Engineer: The target is a carrier domain-containing protein from Chlorobiaceae: MASLSKDEIREQLLRYLDETFPLFDPEAPDDTPMTEHGVDSLGTTNIVVHLEQRYLIRIDDSEITRANLGSVGALANFLDAKLNA

The starting antibody Fv, with heavy (H:) and light (L:) chains each numbered sequentially, is: VH: EVQLQESGPSLVKPSQTLSLTCSVTGDSVTSGFWSWIRKFPGNKLEYMGYINSIENTYYHPSLKSRISITRDTSKNQYYLQLNSVTTEDTATYYCASPRHMVWGAGTTVTVSS VL: DIVLTQSPATLSVTPGDSVSLSCRASQSVETILHWYQQKSHESPRLLIKYASKLESGIPSRFSGSGSGTDFTLSINSVETEDFGMYFCQQLFEPPFTFGGGTKLEIK

The predicted pose of the binder on its target:
């Protein structure tokens, strides 16, 4: 199985966020806080569940942080590290 | 720049189906969420529903039995269909993009025999 | 449905007055609340996004504050072009409901 590149991960994240969150702006800078895309606490939970199911990974409560999940860039970095560890 | 423009009949008879078109330029209806909103006489706004990039829809519970929102990606348009209208459906109808925070100019529809 | 209650329903002022418009939500919407202005025969115009962020091109006399359930739109020194309807909308959860509006009119 070919591993996912970080660019491929980012593209998959962008599609998911675009399909899921009405206020998500796919053209915003990758360091834009998720709160500025209208993502609330329920939205963060939906992201975690999506990542666990889509990529067959486990995300511990201690990993649910702004550093890991707080922007598109953070999500891409976090998921890249999880999948390629 | 993103622009939305509503089109359709200005007069519909009771019990008929109201059909409206939103034409979108500057963005693709295959991306994001696309909404219908209406404003009643007396300035009350009602959120009617949306269609998203994968054709998932949300409909306001009060309209769920009568409303349909669809799209045509080849024309870059999305549509409102409201069945079995009554005079209480008389309103100005807007299409809107939540993420661009842009509304169409609106189209006034009167339901009258 | 999340109910947004705007008050007052009508606010009569003289140009130059400063005013505050209230929007109260029936449950927390965090900061995912926008303010619109609508003049007769026009589509709504975005003023404030995410409770407090001024939209580009909107005069700095407009400002917004609040989070959770209590939100305020403030207009410092009202100008004649500011008269019209003002709506809040929450986009926290569907249906993305609107307040009943505040009419700002000349005294």
């Amino acid at each position: 199985m070919a591993s996912l590149s970080k660019d491929e991960i980012r593209e998959q994240l962008l599609r998911y966020l675009d399909e899921t969150f009405p206020l998500f702006d796919p053209e915003a800078p990758d360091d834009t806080p998720m709160t500025e895309h209208g993502v609330d606490s329920l939205g963060t939970t939906n992201i975690v569940v999506h990542l666990e199911q889509r990529y067959l990974i486990r995300i511990d409560d201690s990993e649910i942080t702004r550093a890991n999940l707080g922007s598109v860039g953070a999500l891409a970095n976090f998921l890249d590290a999880k999948l390629n560890a | 720049e993103v622009q939305l423009q509503e089109s359709g009949p200005s007069l519909v008879k009771p019990s008929q189906t109201l059909s409206l078109t939103c034409s979108v330029t500057g963005d693709s209806v295959t991306s994001g969420f696309w909404s219908w909103i209406r404003k009643f006489p007396g300035n009350k706004l009602e959120y009617m529903g949306y269609i998203n990039s994968i054709e998932n829809t949300y409909y306001h519970p009060s309209l769920k039995s009568r409303i349909s929102i669809t799209r045509d990606t080849s024309k870059n348009q999305y549509y409102l269909q409201l069945n079995s209208v009554t005079t209480e459906d008389t309103a100005t109808y807007y299409c809107a993009s939540p993420r661009h925070m842009v509304w169409g100019a609106g189209t006034t529809v009167t339901v009258s025999s | 449905d999340i109910v947004l209650t705007q008050s007052p329903a009508t606010l009569s002022v003289t140009p130059g007055d400063s005013v505050s418009l209230s929007c109260r939500a029936s449950q927390s919407v965090e900061t995912i609340l926008h303010w619109y202005q609508q003049k007769s025969h026009e589509s709504p115009r975005l003023l404030i996004k995410y409770a407090s962020k001024l939209e580009s091109g909107i005069p700095s006399r407009f400002s917004g504050s609040g989070s959770g359930t209590d939100f305020t739109l403030s207009i410092n020194s009202v100008e004649t072009e500011d008269f019209g309807m003002y709506f809040c909308q929450q986009l926290f959860e569907p249906p993305f409901t609107f307040g009943g509006g505040t009419k700002l009119e000349i005294k």

Analyst: All structures and binding effects here are computed, and only experiments could confirm them.

Engineer: Substituting L:Glu30 to Asp and L:Tyr50 to His would impair recognition of the target. True?

Analyst: True, predicted recognition falls sharply. In the starting template, L:Tyr50 in CDR-L2 lies against target Leu23, Glu36 and Gly38 and hydrogen-bonds to the Glu36 backbone. The shorter histidine may not reach as far, while aspartate keeps the negative charge that L:Glu30 holds near target Asp40. The design has no reliable pose to test either idea.

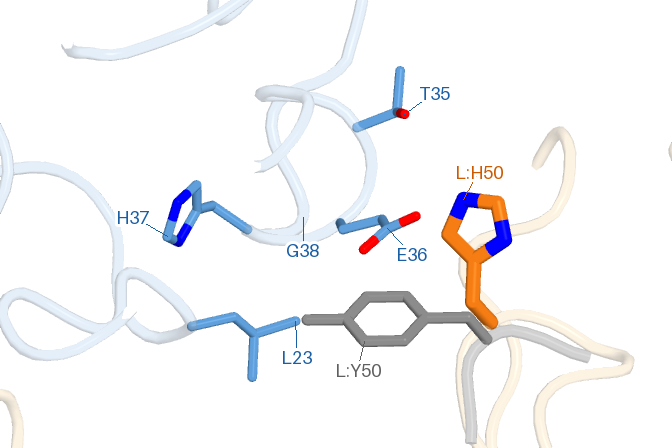
L:Tyr50 to His overlaid on the template pose near target Leu23, Glu36 and Gly38, with the old side chain gray, the new orange and the target blue. Dashes in these pictures mark polar contacts in a single prediction; some don't hold up in repeat predictions, and the text doesn't count them.

Engineer: Up, down or flat: how does binding respond to H:Phe33 to Trp, H:Pro98 to Thr and L:Phe92 to Thr?

Analyst: Flat, as predicted, so the template stays. In CDR-H1, H:Trp33 covers target Glu19 through Pro22 as phenylalanine does and adds a hydrogen bond to the Asp18 backbone. H:Ser53 also bonds to Asp18. H:Thr98 keeps the contact with target Pro22, while L:Thr92 largely gives up the one with Asp40. Gains and losses may cancel.

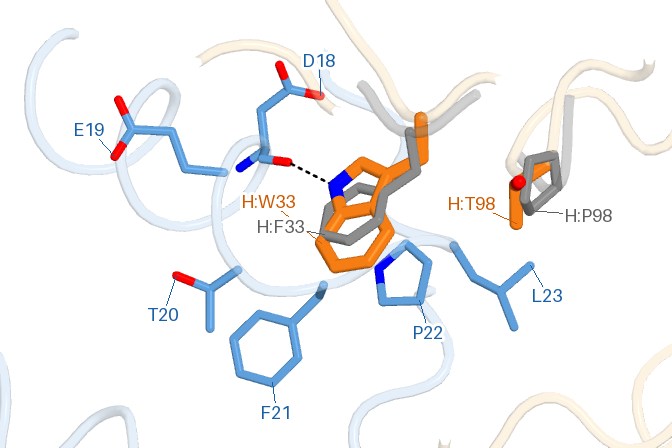
H:Phe33 to Trp and H:Pro98 to Thr beside target Asp18 through Leu23.

Engineer: Characterise the outcome of H:Ile54 to Tyr, H:Pro98 to Trp and L:Ile32 to Gln.

Analyst: Severely impaired binding is predicted. The original residues rest on target Glu19, Pro22 and Gly38, respectively. Two large rings and a polar amide may fit poorly in those close contacts, though the new arrangement is too uncertain to say.

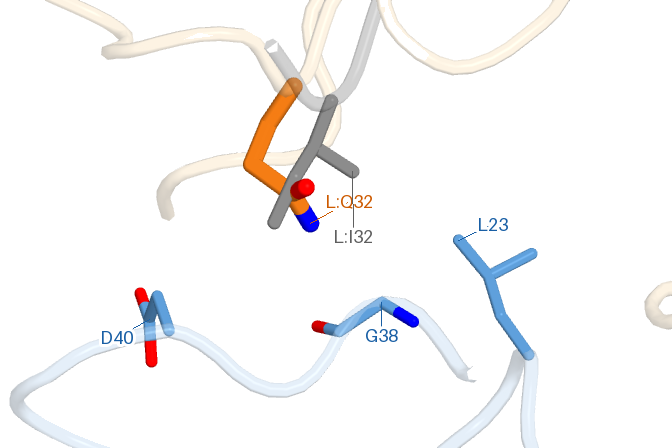
L:Ile32 to Gln overlaid on the template pose near target Leu23, Gly38 and Asp40.

Engineer: How does a design with H:Gly32 to Tyr, L:Tyr50 to Glu and L:Leu91 to Phe compare with the template?

Analyst: It probably underperforms by a wide margin, and its placement is unresolved. In the template, the H:Gly32 backbone bonds to target Asp18 and L:Leu91 touches Leu23, so larger residues could crowd both sites. L:Glu50 would also trade a ring for a negative charge near target Glu36.

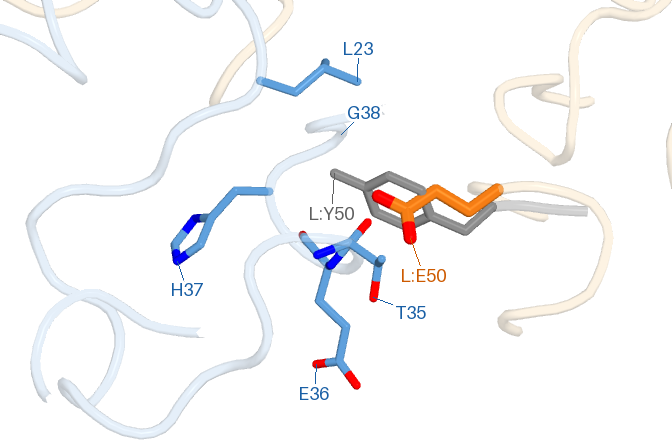
L:Tyr50 to Glu overlaid on the template pose near target Leu23, Glu36 and Gly38.

Engineer: Do H:Phe33 to Ile, H:Ser53 to Leu and L:Tyr50 to Arg weaken the interaction?

Analyst: Yes, the modelled interaction weakens. Two rings that lie against the target disappear, and a hydrophobic leucine replaces a serine at the edge of target Asp18 and Glu19. Arginine could in principle pair with target Glu36, but no dependable pose supports that.

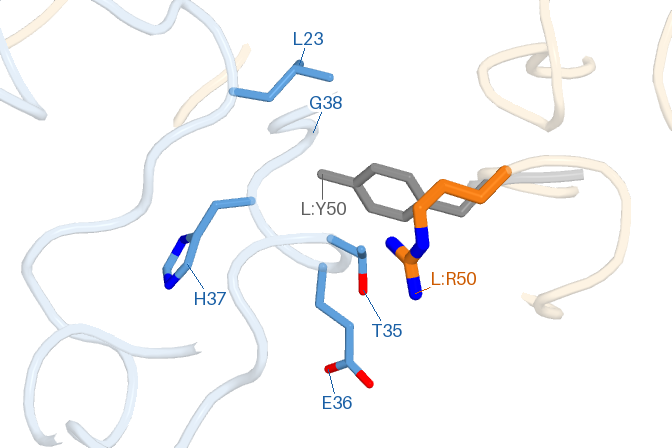
L:Tyr50 to Arg overlaid on the template pose near target Leu23, Glu36 and Gly38.

Engineer: Is binding lost with H:Ser31 to Lys and H:Ser53 to Arg?

Analyst: Yes, predicted binding declines steeply. H:Ser31 hydrogen-bonds to target Asp18, and H:Ser53 grazes Asp18 and Glu19. Positive charges would seem to suit these acids, but long side chains may not fit, and target Arg15 is nearby. The new contacts are uncertain.

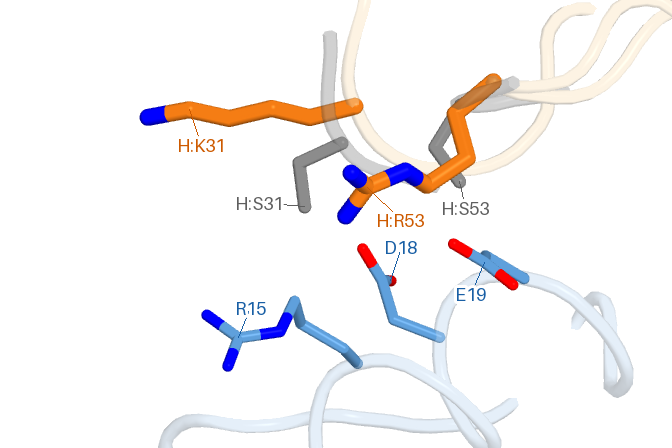
H:Ser31 to Lys and H:Ser53 to Arg beside target Arg15, Asp18 and Glu19.

Engineer: H:Phe33 to His, H:Met101 to Gly and L:Pro94 to Leu would impair recognition. True?

Analyst: Not true; predicted recognition improves, and this design becomes the template. H:His33 keeps a flat ring against target Glu19 through Pro22, and being polar, it can add a hydrogen bond to the Glu19 backbone. That is a plausible cause. Positions H:101 and L:94 make no lasting target contact before or after, but could contribute through loop shape.

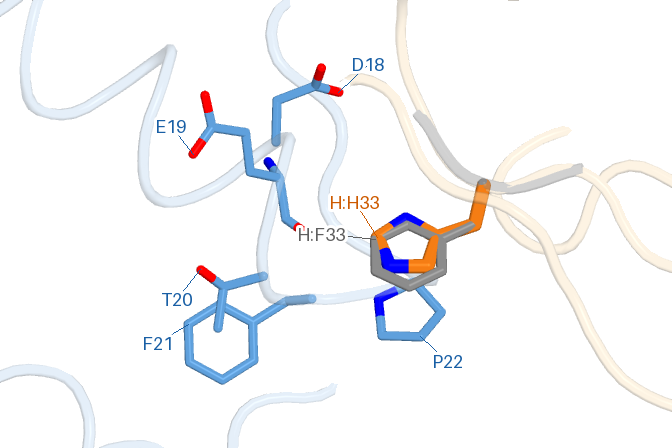
H:Phe33 to His beside target Asp18 through Pro22.

Engineer: Up, down or flat for H:Tyr50 to Asp, L:Tyr50 to Trp and L:Lys53 to Val?

Analyst: Far down in the prediction, with no trustworthy pose. Valine cannot replace the salt bridge from L:Lys53 to target Glu36, and tryptophan lacks the hydroxyl that likely bonds L:Tyr50 to that residue's backbone. H:Tyr50 only brushes target Pro22, but aspartate would put a charge beside that nonpolar ring.

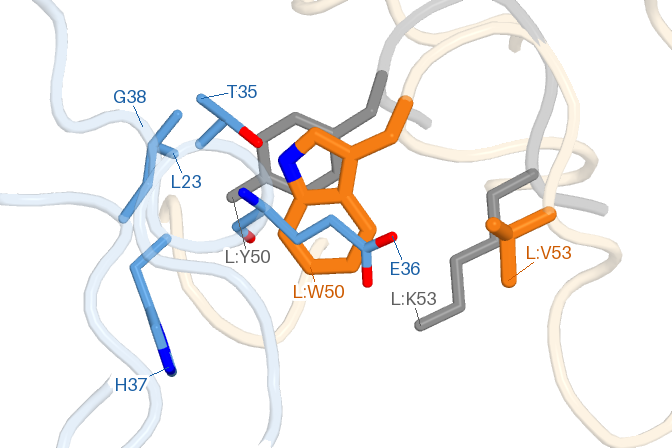
L:Tyr50 to Trp and L:Lys53 to Val beside target Leu23, Glu36 and Gly38.

Engineer: Characterise the outcome of H:Ser31 to Asn, H:His33 to Tyr and H:Asn52 to Lys.

Analyst: Predicted binding is greatly impaired, and the orientation is unclear. In this template H:Ser31 only skims target Asp18, but H:His33 and H:Asn52 both hydrogen-bond to the Glu19 backbone. Replacing both may break that paired grip. Bulk at H:33 is a doubtful explanation, since the earlier tryptophan design holds level.

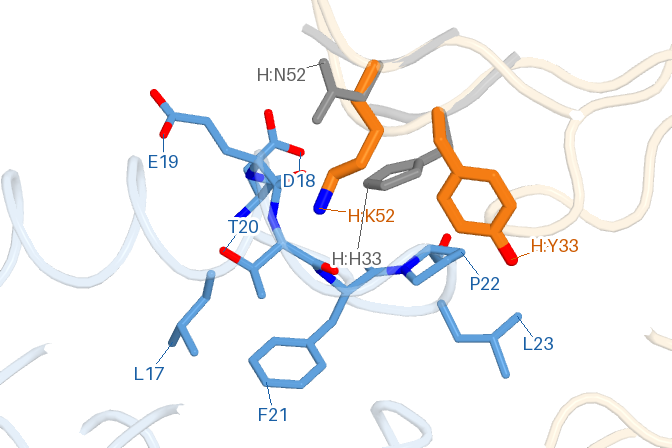
H:His33 to Tyr and H:Asn52 to Lys overlaid on the template pose near target Leu17 through Leu23.

Engineer: Evaluate H:Ser53 to Gly, H:Glu55 to Gly and H:Pro98 to Val against the template.

Analyst: This design probably outperforms it and takes its place. In CDR-H3, H:Val98 reaches target Leu23 as well as Pro22, extending a hydrophobic contact, and H:Arg99 now touches Asp25. Neither glycine contacts the target steadily, though losing H:Glu55 may ease repulsion from its acidic surface. The gain comes despite H:Asp27 nearing target Glu27, and no substitution can take sole credit.

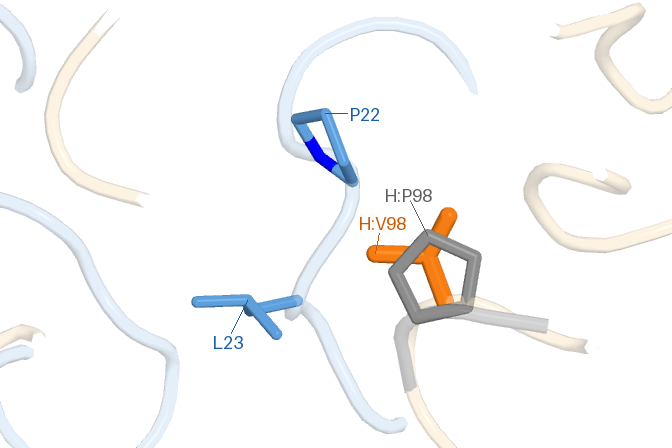
H:Pro98 to Val beside target Pro22 and Leu23.

Engineer: Do H:Ser31 to Pro and L:Leu91 to Arg weaken the interaction?

Analyst: Yes, it is predicted to weaken greatly. Proline cannot supply the hydrogen bond H:Ser31 makes to target Asp18 in this template, and arginine would put a charge against hydrophobic Leu23, where leucine is a natural match. Without a settled pose, both reasons are inferences.

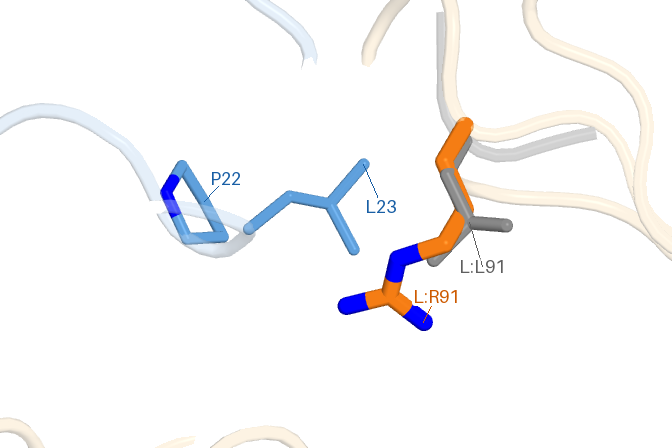
L:Leu91 to Arg overlaid on the template pose near target Pro22 and Leu23.

Engineer: Is binding lost with H:Ser31 to Asp, L:Ile32 to Phe and L:Phe96 to Leu?

Analyst: Yes, computed binding drops heavily, leaving the contacts undetermined. H:Asp31 would face the like charge of target Asp18. L:Phe32 may be too large where isoleucine meets target Gly38, and L:Leu96 removes a ring that rests on Pro22.

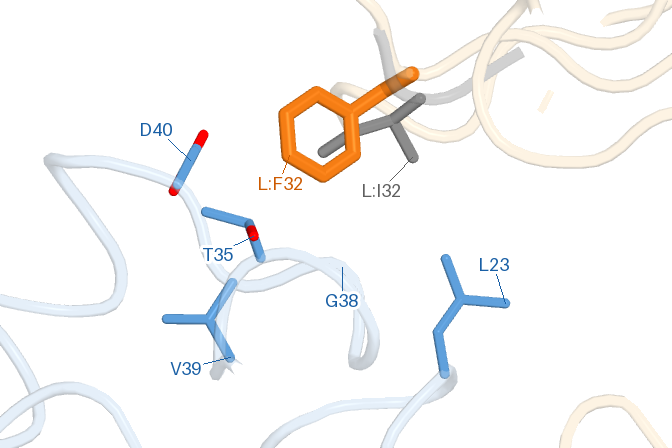
L:Ile32 to Phe overlaid on the template pose near target Leu23, Gly38 and Asp40.

Engineer: H:Gly32 to Tyr, H:Asn52 to Asp and L:Tyr50 to Phe would impair recognition. True?

Analyst: True, predicted recognition is much poorer, with no credible pose. L:Tyr50 now bonds to the backbones of target Glu36 and Gly38, and phenylalanine has no hydroxyl to offer. H:Asp52 loses the amide donor suited to the target Glu19 backbone, while H:Tyr32 may disturb the close approach to Asp18.

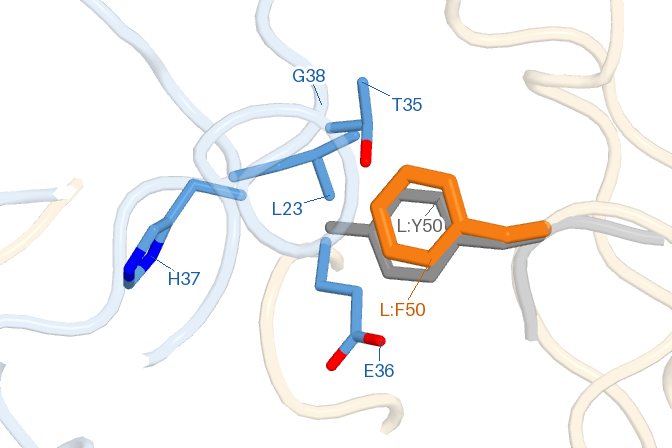
L:Tyr50 to Phe overlaid on the template pose near target Leu23, Glu36 and Gly38.

Engineer: Up, down or flat for H:Val29 to Ile and L:Phe92 to Gly?

Analyst: Up in the prediction, making this the template. Removing the L:Phe92 ring leaves that CDR-L3 position almost clear of target Asp40. L:Glu30 and L:Ile32 now lie against Asp40, and L:Glu30 hydrogen-bonds to target Ser41, so the freed space may let CDR-L1 settle closer. Neither residue at H:29 holds a target contact, but an indirect effect remains possible.

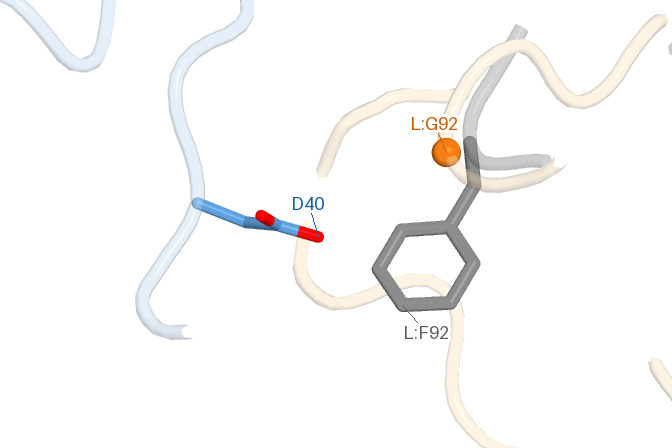
L:Phe92 to Gly beside target Asp40.

Engineer: Characterise the outcome of L:Glu30 to Leu and L:Tyr50 to Trp.

Analyst: Strongly impaired binding is predicted. L:Leu30 removes the like charge near target Asp40, but loses contact with it and the hydrogen bonds to the Ser41 side chain and backbone. L:Ile32 also leaves Asp40. L:Trp50 still covers target Leu23 and Glu36 through Gly38, yet loses both backbone hydrogen bonds. Hydrophobic coverage apparently cannot replace these polar links.

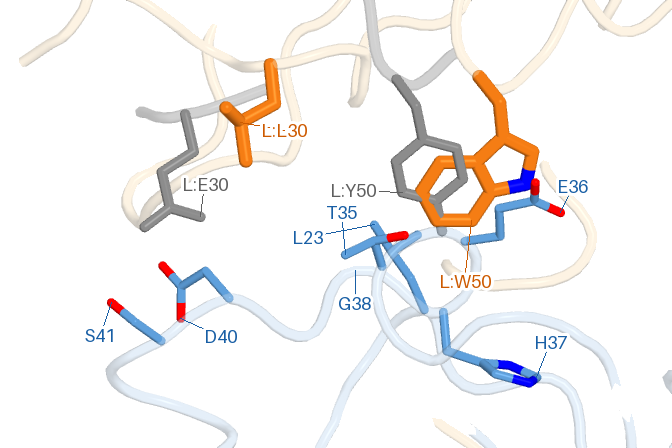
L:Glu30 to Leu and L:Tyr50 to Trp beside target Leu23, Glu36, Gly38, Asp40 and Ser41.

Engineer: Which design is best overall?

Analyst: The one combining H:Ile29, H:His33, H:Gly53, H:Gly55, H:Val98, H:Gly101, L:Gly92 and L:Leu94. It has a confidently modelled interface and far better predicted binding than the start: VH: EVQLQESGPSLVKPSQTLSLTCSVTGDSITSGHWSWIRKFPGNKLEYMGYINGIGNTYYHPSLKSRISITRDTSKNQYYLQLNSVTTEDTATYYCASVRHGVWGAGTTVTVSS VL: DIVLTQSPATLSVTPGDSVSLSCRASQSVETILHWYQQKSHESPRLLIKYASKLESGIPSRFSGSGSGTDFTLSINSVETEDFGMYFCQQLGELPFTFGGGTKLEIK

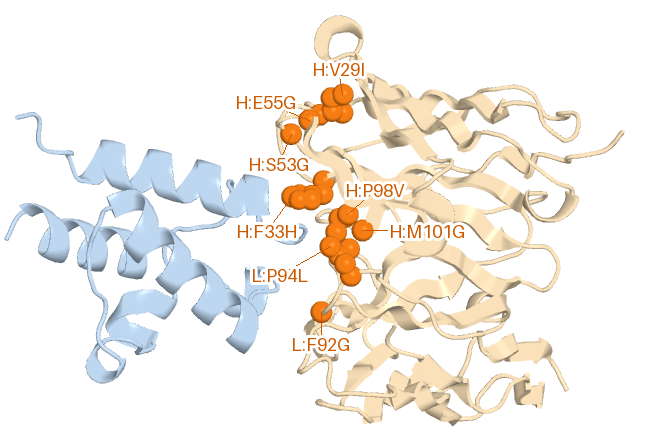
The final complex, with the target pale blue, the binder pale orange and side chains that differ from the start as orange spheres.

Engineer: What does this target want from a binder?

Analyst: The predictions favor a hydrophobic center flanked by well-placed polar groups. Target Pro22 and Leu23 take nonpolar partners in H:Val98, L:Leu91 and L:Phe96. On one side, Asp18 bonds to H:Ser31 and the H:Gly32 backbone and forms a salt bridge with H:Arg99, while Glu19 takes backbone hydrogen bonds from H:His33 and H:Asn52 and rests against H:Ile54. On the other, target Glu36 through Ser41 suit the ring and hydroxyl of L:Tyr50, the positive charge of L:Lys53, a compact L:Ile32 and the hydrogen bonding of L:Glu30, with a small residue at L:92.

They disfavor replacing L:Tyr50 or H:Ser31, adding bulk at H:32 or H:53, and putting charge against target Leu23. Every design changes several residues together, so these preferences are inferred from combinations.